# Nanobody design against a Chromobacterium phage tail assembly protein

The target is a phage tail assembly protein from Chromobacterium, or possibly one domain of it. The binder is a nanobody (VHH) of 125 residues. All structures and binding outcomes described here come from computation, not from measurement.

Target sequence: MAVKEYQLSAPIEAHGETLTVLSLSQPTNRQVQEIGMLPYRVSDDGTPQPLPQWCARYIAKSASIPPSSVDQIALHDFNELCWAMVGFFMKPESKP

Starting nanobody: QVQLVESGGGSVQAGGSLRLSCAASGKTSGIFILGWFRQAPGKEREGVAALYVRFGYEYYADSVKGRFTVSLDNAKNTVYLQMNSLKPEDTALYYCAASLKWSRYGFVEEVYSYWGQGTQVTVSA

Predicted complex (target, then binder):
Amino acid sequence: MAVKEYQLSAPIEAHGETLTVLSLSQPTNRQVQEIGMLPYRVSDDGTPQPLPQWCARYIAKSASIPPSSVDQIALHDFNELCWAMVGFFMKPESKP
Amino acid sequence: QVQLVESGGGSVQAGGSLRLSCAASGKTSGIFILGWFRQAPGKEREGVAALYVRFGYEYYADSVKGRFTVSLDNAKNTVYLQMNSLKPEDTALYYCAASLKWSRYGFVEEVYSYWGQGTQVTVSA
Repeated sequence: MAVKEYQLSAPIEAHGETLTVLSLSQPTNRQVQEIGMLPYRVSDDGTPQPLPQWCARYIAKSASIPPSSVDQIALHDFNELCWAMVGFFMKPESKP
Repeated sequence: QVQLVESGGGSVQAGGSLRLSCAASGKTSGIFILGWFRQAPGKEREGVAALYVRFGYEYYADSVKGRFTVSLDNAKNTVYLQMNSLKPEDTALYYCAASLKWSRYGFVEEVYSYWGQGTQVTVSA
């Protein structure tokens, strides 16, 4: 249900299809355990910083595409998608 | 340094609509959270809406949910607050604010380092 769509700036090839839009699902606890690393680290001031190596694995699982298809993603889109992966873990609130 | 300038305030009758704008300039690429706050006379300033730019999460005060919508035009570096179905209790000075840091809590004023001067919204019965 929690699916976000991301419009790619350039098409990629996945599963024999040309994709221009990725459907991003929230990672499951099992997928997180299978990857074995969160897609971010936290700097001293509490701000998350994406870890691109790990984000790539999350993008592949979230969009249901092979890792080789992630390699085709335009760099600008890849940056945005890394932040999207981190965002699944960092759900804010209005007040304490 | 980030500079924020609000506009679009004014007077409307209850049930009316207004769209506030907040133009951002300077080092805007580092903005993590954009917030709208308001302060009615004699009251503390309160959070109205927050947009986590990188993550796309939008948060609204309960009193404005379903009536107000925050949005961002990246090309113009301008954040908007669309205010529909306005009520007299929405009368306040509205401020735009920006944070270069992530915070779990979008309505905590201390998170925001940059503030606009405010734009007045007056809603008559």

The site combines a helical face (W83, V86, G87, F88), strand residues (K4 and G46 to P48, with the neighboring loop residue D45), and the loop from M90 to P96 that ends the target sequence. Numbering is sequential along each chain and follows no antibody scheme.

In the starting design, the nanobody's F32 in CDR1 rests on target T47, P48 and W83. CDR2 covers the helix and reaches target P92, while CDR3 touches the strand and runs alongside the terminal loop. Each trial makes one mutation in the running best and is compared with it.

## The terminal loop and the helical face

Trial 1 is G106K, in CDR3. The glycine forms backbone hydrogen bonds with target E93 and S94. Predicted affinity increases, and the mutant becomes the running best. The lysine keeps the backbone bond to E93, packs against P92 and S94, and hydrogen bonds to S94 and the backbone of P92. The gain probably comes from a side chain that both covers the loop and engages its polar groups. Other contacts shift too: binder F32 leaves target P48 and W83, binder G56 bonds to target K4, and binder Y57 moves its hydrogen bond from target G87 to A84.

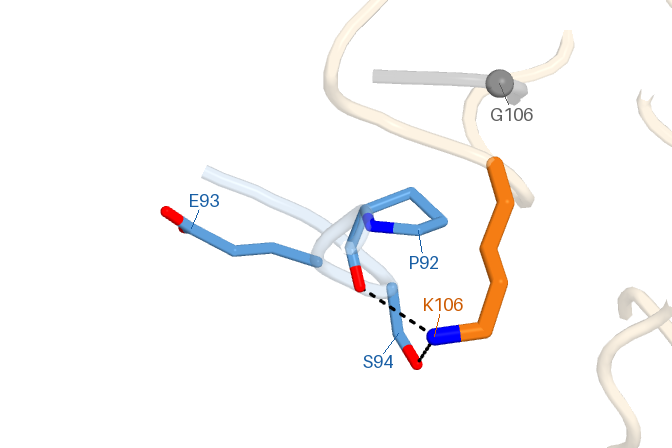
G106K beside target P92, E93 and S94, with the old side chain in gray, the new one in orange and target residues in blue. The close-ups each come from a single predicted structure, whose polar contacts are dashed; the text goes by what most predictions agree on, which may be fewer bonds.

Trial 2 makes F55Y in CDR2, where the phenylalanine lies against target W83, V86, G87 and M90. The mutation is predicted to be very damaging. No reliable bound arrangement emerges, so the cause can only be inferred. The patch is largely nonpolar, and an added hydroxyl may crowd it or be buried without a partner.

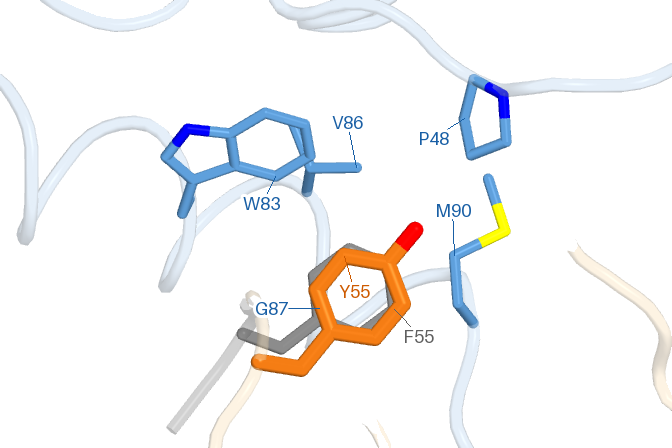
F55Y with target P48, W83, V86, G87 and M90.

In trial 3, K106M replaces the lysine that packs on target P92 and S94 and hydrogen bonds along the loop. This variant comes out far behind in the prediction, and its placement on the target is uncertain. Methionine has a similar reach but no amino group, which suggests that the lysine's benefit depends on its polar tip as well as its length.

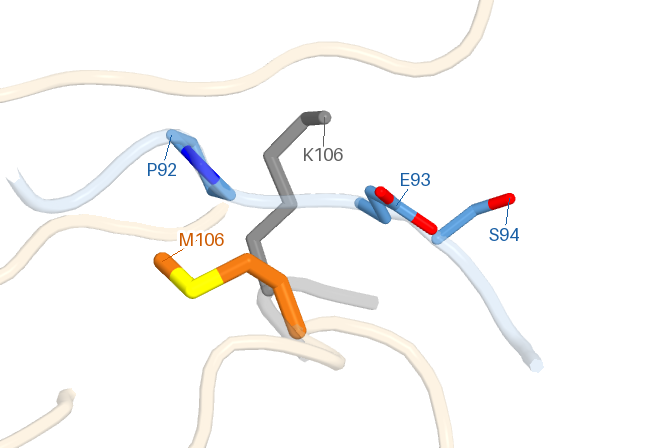
K106M with target P92, E93 and S94.

Trial 4 tests Y59V, at a CDR2 tyrosine that rests against target P92. The predicted effect is strongly negative, and the complex cannot be modelled with confidence. Aromatic faces pair well with proline rings, and a short, branched valine probably cannot reach far enough to do the same job.

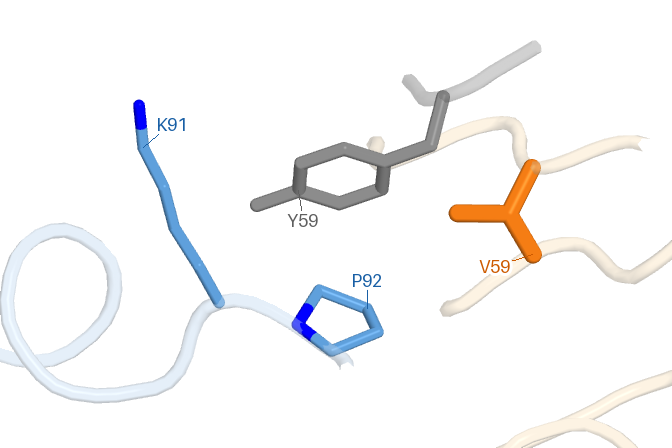
Y59V near target K91 and P92.

Trial 5 introduces R54L, also in CDR2. The arginine packs against target W83. The mutation is predicted to destabilize the complex severely, and no dependable binding mode is found. Arginine can lay its long chain and flat, charged end across a tryptophan ring. Leucine lacks that reach and charge, so hydrophobicity alone seems insufficient.

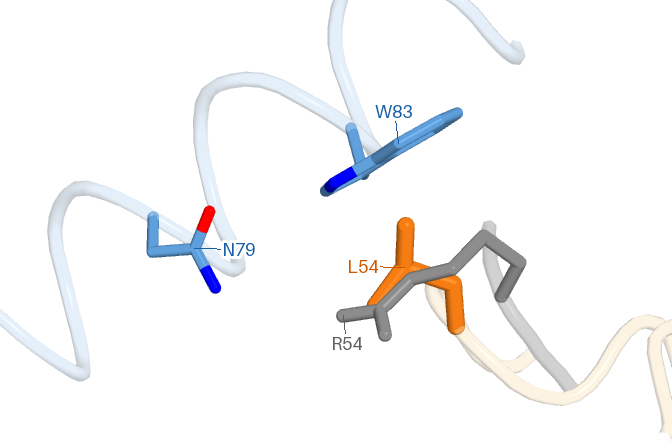
R54L laid onto the earlier design's pose, with target N79 and W83.

Trial 6 moves to CDR3 with R104T. This arginine forms a salt bridge with target E93, and their backbones also hydrogen bond. Predicted affinity decreases sharply, leaving no well-defined complex. Threonine could in principle keep the backbone bond, so the likelier loss is the long side chain and its pairing with the glutamate.

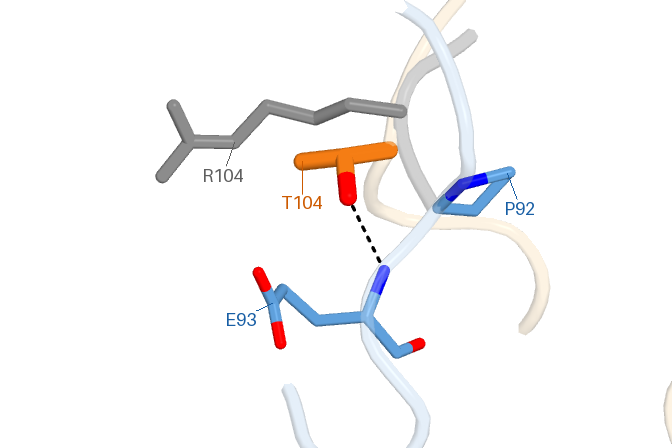
R104T beside target P92 and E93.

Trial 7 is Y105I, at the next CDR3 position, where the tyrosine lies across target E93, K95 and P96. The mutation is predicted to be highly damaging, and the model does not settle on a trustworthy arrangement. A compact isoleucine probably cannot replace a broad ring spanning the proline and the carbon chains of the charged residues.

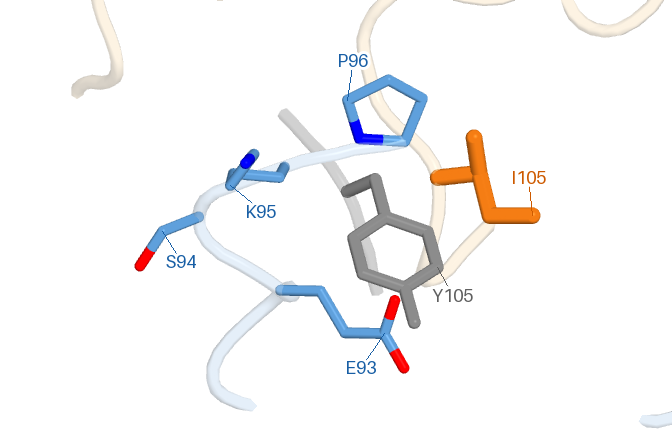
Y105I with target E93, S94, K95 and P96.

## CDR3 between the strand and the terminal loop

Trial 8 makes W102Y. The CDR3 tryptophan packs against target G46, T47, P48 and M90. The variant comes out ahead in the prediction and becomes the running best, now carrying Y102 and K106. The tyrosine retains T47 and P48 but touches less of the target overall, so the contacts do not explain the gain. A smaller ring may simply be easier to seat here.

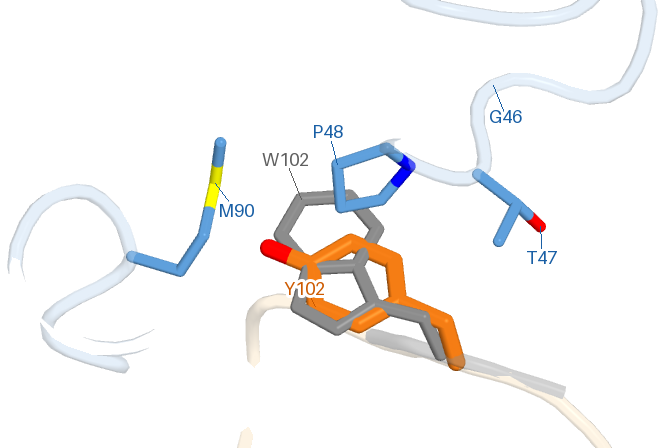
W102Y among target G46, T47, P48 and M90.

Trial 9 tests K106Y. In the running best, the lysine packs on target P92 and S94, hydrogen bonds to S94, and pairs its backbone with that of E93. The predicted effect is strongly positive, and the design with Y102 and Y106 is carried forward. The tyrosine covers P92, E93 and S94, makes backbone bonds with both E93 and S94, and adds a side-chain hydrogen bond to the S94 backbone. It seems to combine a polar tip with a flat surface suited to the loop.

The rest of the interface adjusts as well. Binder F32 regains target P48 and W83, and binder F55 picks up V86, while binder G56 and Y57 lose their contacts with target K4 and A84. Part of the benefit may therefore come from how the whole nanobody sits.

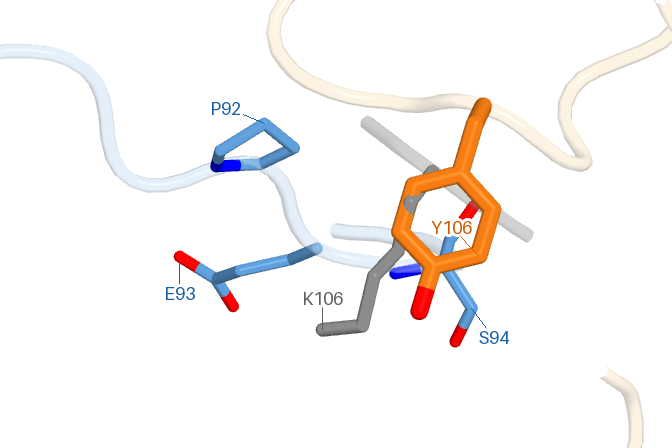
K106Y beside target P92, E93 and S94.

In trial 10, Y106E replaces the ring that covers target P92 to S94 and bonds to the S94 backbone. Predicted affinity decreases steeply. The glutamate only grazes P92 and E93. Nearby, binder Y105 loses target E93 and P96, and binder F107 loses its backbone bond with S94; new packing by binder Y57 and Y59 does not compensate. A carboxylate cannot donate a hydrogen bond and may be repelled by E93, which could loosen this whole stretch of CDR3.

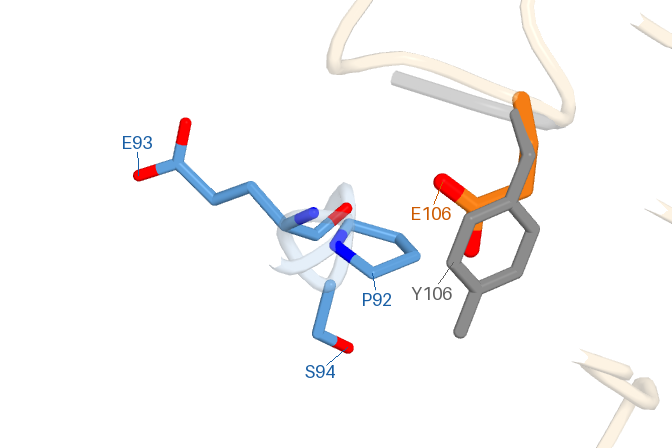
Y106E with target P92, E93 and S94.

Trial 11 is Y102S. In the running best, this tyrosine packs against target T47, P48 and M90, and its backbone hydrogen bonds to T47. The mutation is predicted to destabilize the complex greatly, and no convincing bound model results. Although tyrosine improves on tryptophan, smaller is not always better: the position appears to need a ring's worth of packing surface.

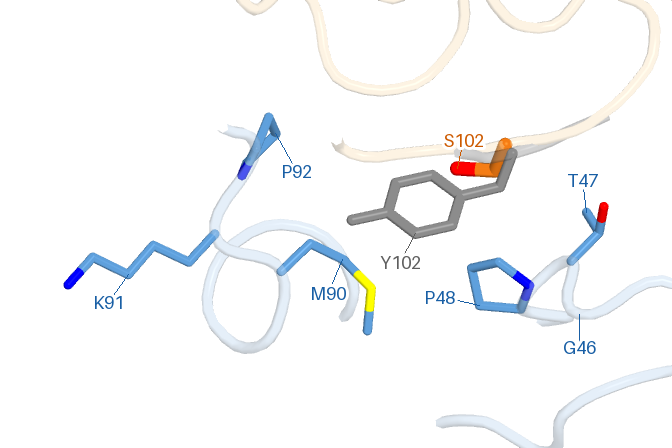
Y102S laid onto the earlier design's pose, with target G46 to P48 and M90 to P92.

Trial 12 introduces Y105H in place of the tyrosine spanning target E93, K95 and P96. The variant falls far behind in the prediction. Histidine still packs on K95 and P96 and hydrogen bonds to the K95 backbone, but it loses E93. Binder K101 and Y102 also part from target D45 and T47, although Y102 gains a bond to the M90 backbone and binder V108 reaches P96. The smaller, more polar ring may cover too little of the loop to keep CDR3 in position.

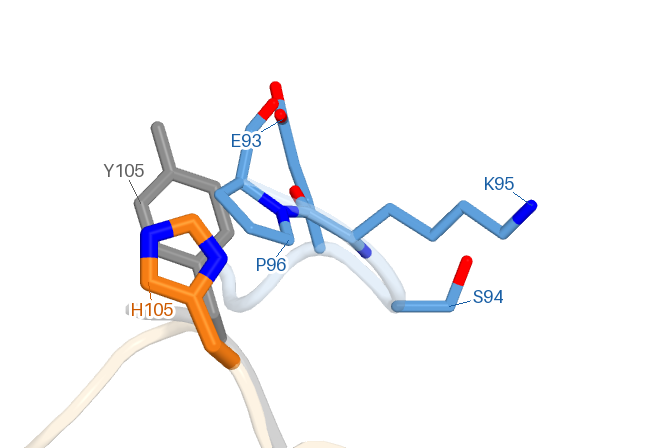
Y105H with target E93, S94, K95 and P96.

## Around target P92, the helix and the chain end

Trial 13 makes Y52L in CDR2, where the tyrosine packs on target P92. The predicted effect is heavily negative, and the binding geometry is left unresolved. As at position 59, an aliphatic side chain appears to be a poor substitute for an aromatic face against this proline, though a role in shaping CDR2 is also possible.

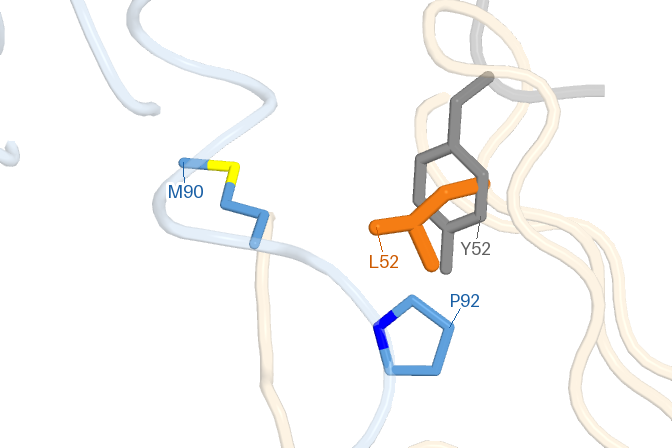
Y52L near target M90 and P92.

Trial 14 tests Y106W, replacing the tyrosine that packs and hydrogen bonds along target P92, E93 and S94. The change is predicted to be severely damaging and yields no credible docked structure. Tryptophan is aromatic and can donate a hydrogen bond, but it is wider and its donor points elsewhere. The position probably selects for tyrosine's particular shape and hydroxyl placement.

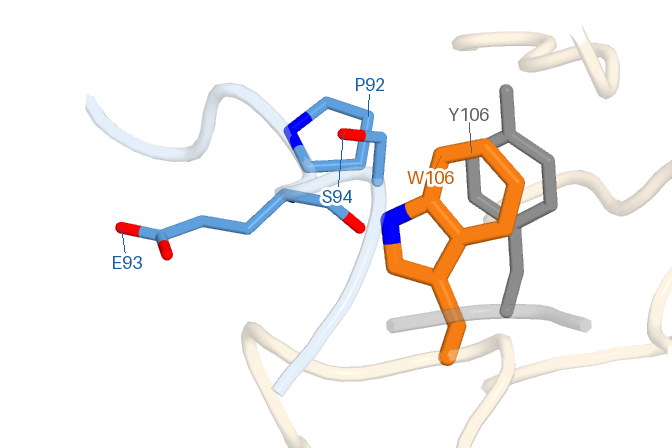
Y106W beside target P92, E93 and S94.

In trial 15, F55R replaces the phenylalanine that sits on target W83, V86, G87 and M90 and hydrogen bonds to K4 through its backbone. Predicted affinity decreases greatly, with no reliable placement of the nanobody. Burying a charge on this patch is likely to be costly. Together with F55Y, the result points to a preference for a fully nonpolar side chain.

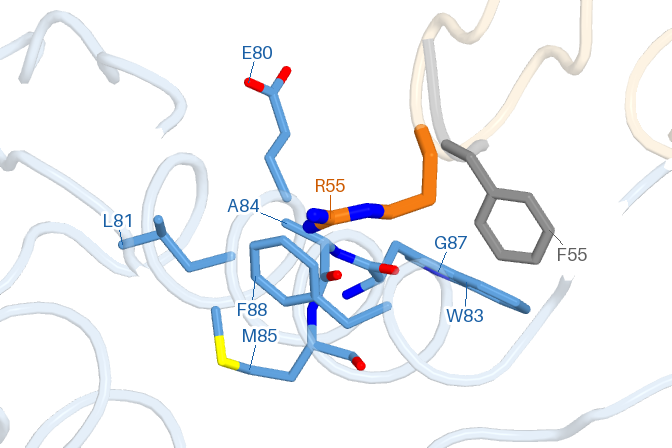
F55R laid onto the earlier design's pose, with target residues including W83, A84, G87 and F88.

Trial 16 is R104Y. The arginine packs against target E93, forms a salt bridge and a backbone bond with it, and hydrogen bonds to the K91 backbone. The predicted effect is negative, though milder than that of threonine in the earlier design. Tyrosine keeps the bonds to the K91 and E93 backbones, packs along K91 to E93, and hydrogen bonds to the E93 side chain. However, the salt bridge is gone, as is the side-chain bond from binder Y106 to target S94. Reach and hydrogen bonding seem to replace only part of what the charged arginine supplies.

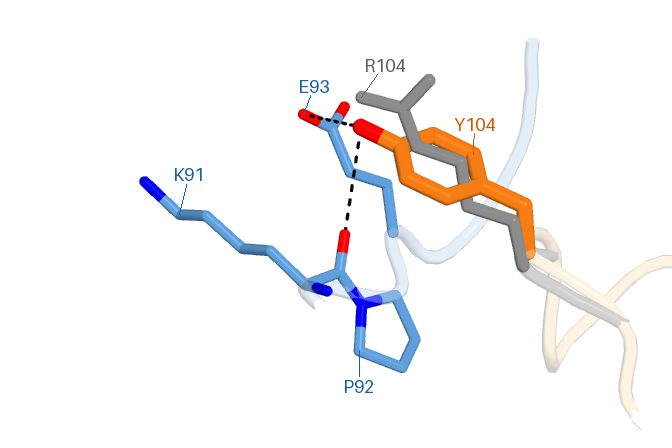
R104Y with target K91, P92 and E93.

Trial 17 makes Y105R, at the tyrosine resting on target E93, K95 and P96. This mutant comes out far behind in the prediction. The arginine holds no stable contact with the target, even with E93 close by. As with histidine, binder K101 and Y102 lose target D45 and T47, and new contacts elsewhere do not make up for it. A flexible side chain, possibly repelled by K95, seems unable to stand in for tyrosine's broad ring.

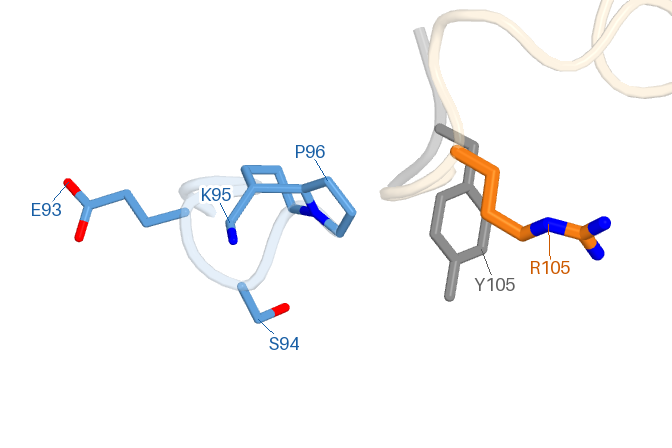
Y105R with target E93, S94, K95 and P96.

## The resulting interface

The best design overall comes from trial 9 and differs from the start by W102Y and G106Y. It comes out far ahead of the starting nanobody in the prediction, and its interface is modelled with confidence.

Final nanobody: QVQLVESGGGSVQAGGSLRLSCAASGKTSGIFILGWFRQAPGKEREGVAALYVRFGYEYYADSVKGRFTVSLDNAKNTVYLQMNSLKPEDTALYYCAASLKYSRYYFVEEVYSYWGQGTQVTVSA

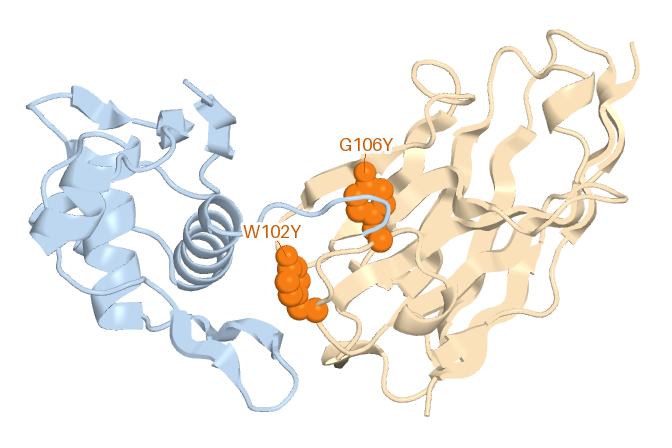
The whole final complex, with the target in pale blue, the binder in pale orange and the side chains that differ from the start as orange spheres.

## What this target wants from a binder

Along the target's terminal loop, the predictions favor backbone pairing with E93 and S94 through binder positions 104, 106 and 107, supported by specific side chains. Position 104 does best with arginine opposite E93, and position 105 with tyrosine across E93, K95 and P96. At 106, tyrosine is the strongest choice and lysine a lesser one. Both offer packing and a hydrogen bond donor at the tip.

Elsewhere, the predictions favor tyrosines at binder positions 52 and 59 against target P92, and tyrosine over tryptophan at 102 against T47, P48 and M90. On the helix, they favor a nonpolar phenylalanine at 55 and arginine at 54 against W83. Binder F32, Y57 and F107 also contact the target, but their side-chain preferences are untested.

The predictions argue against trading these tyrosines or arginines for short or aliphatic side chains, adding a hydroxyl or positive charge at 55, placing histidine or arginine at 105, and putting methionine, glutamate or tryptophan at 106. Even chemically similar replacements can carry a large predicted cost, so each side chain needs to match its patch in both shape and polarity.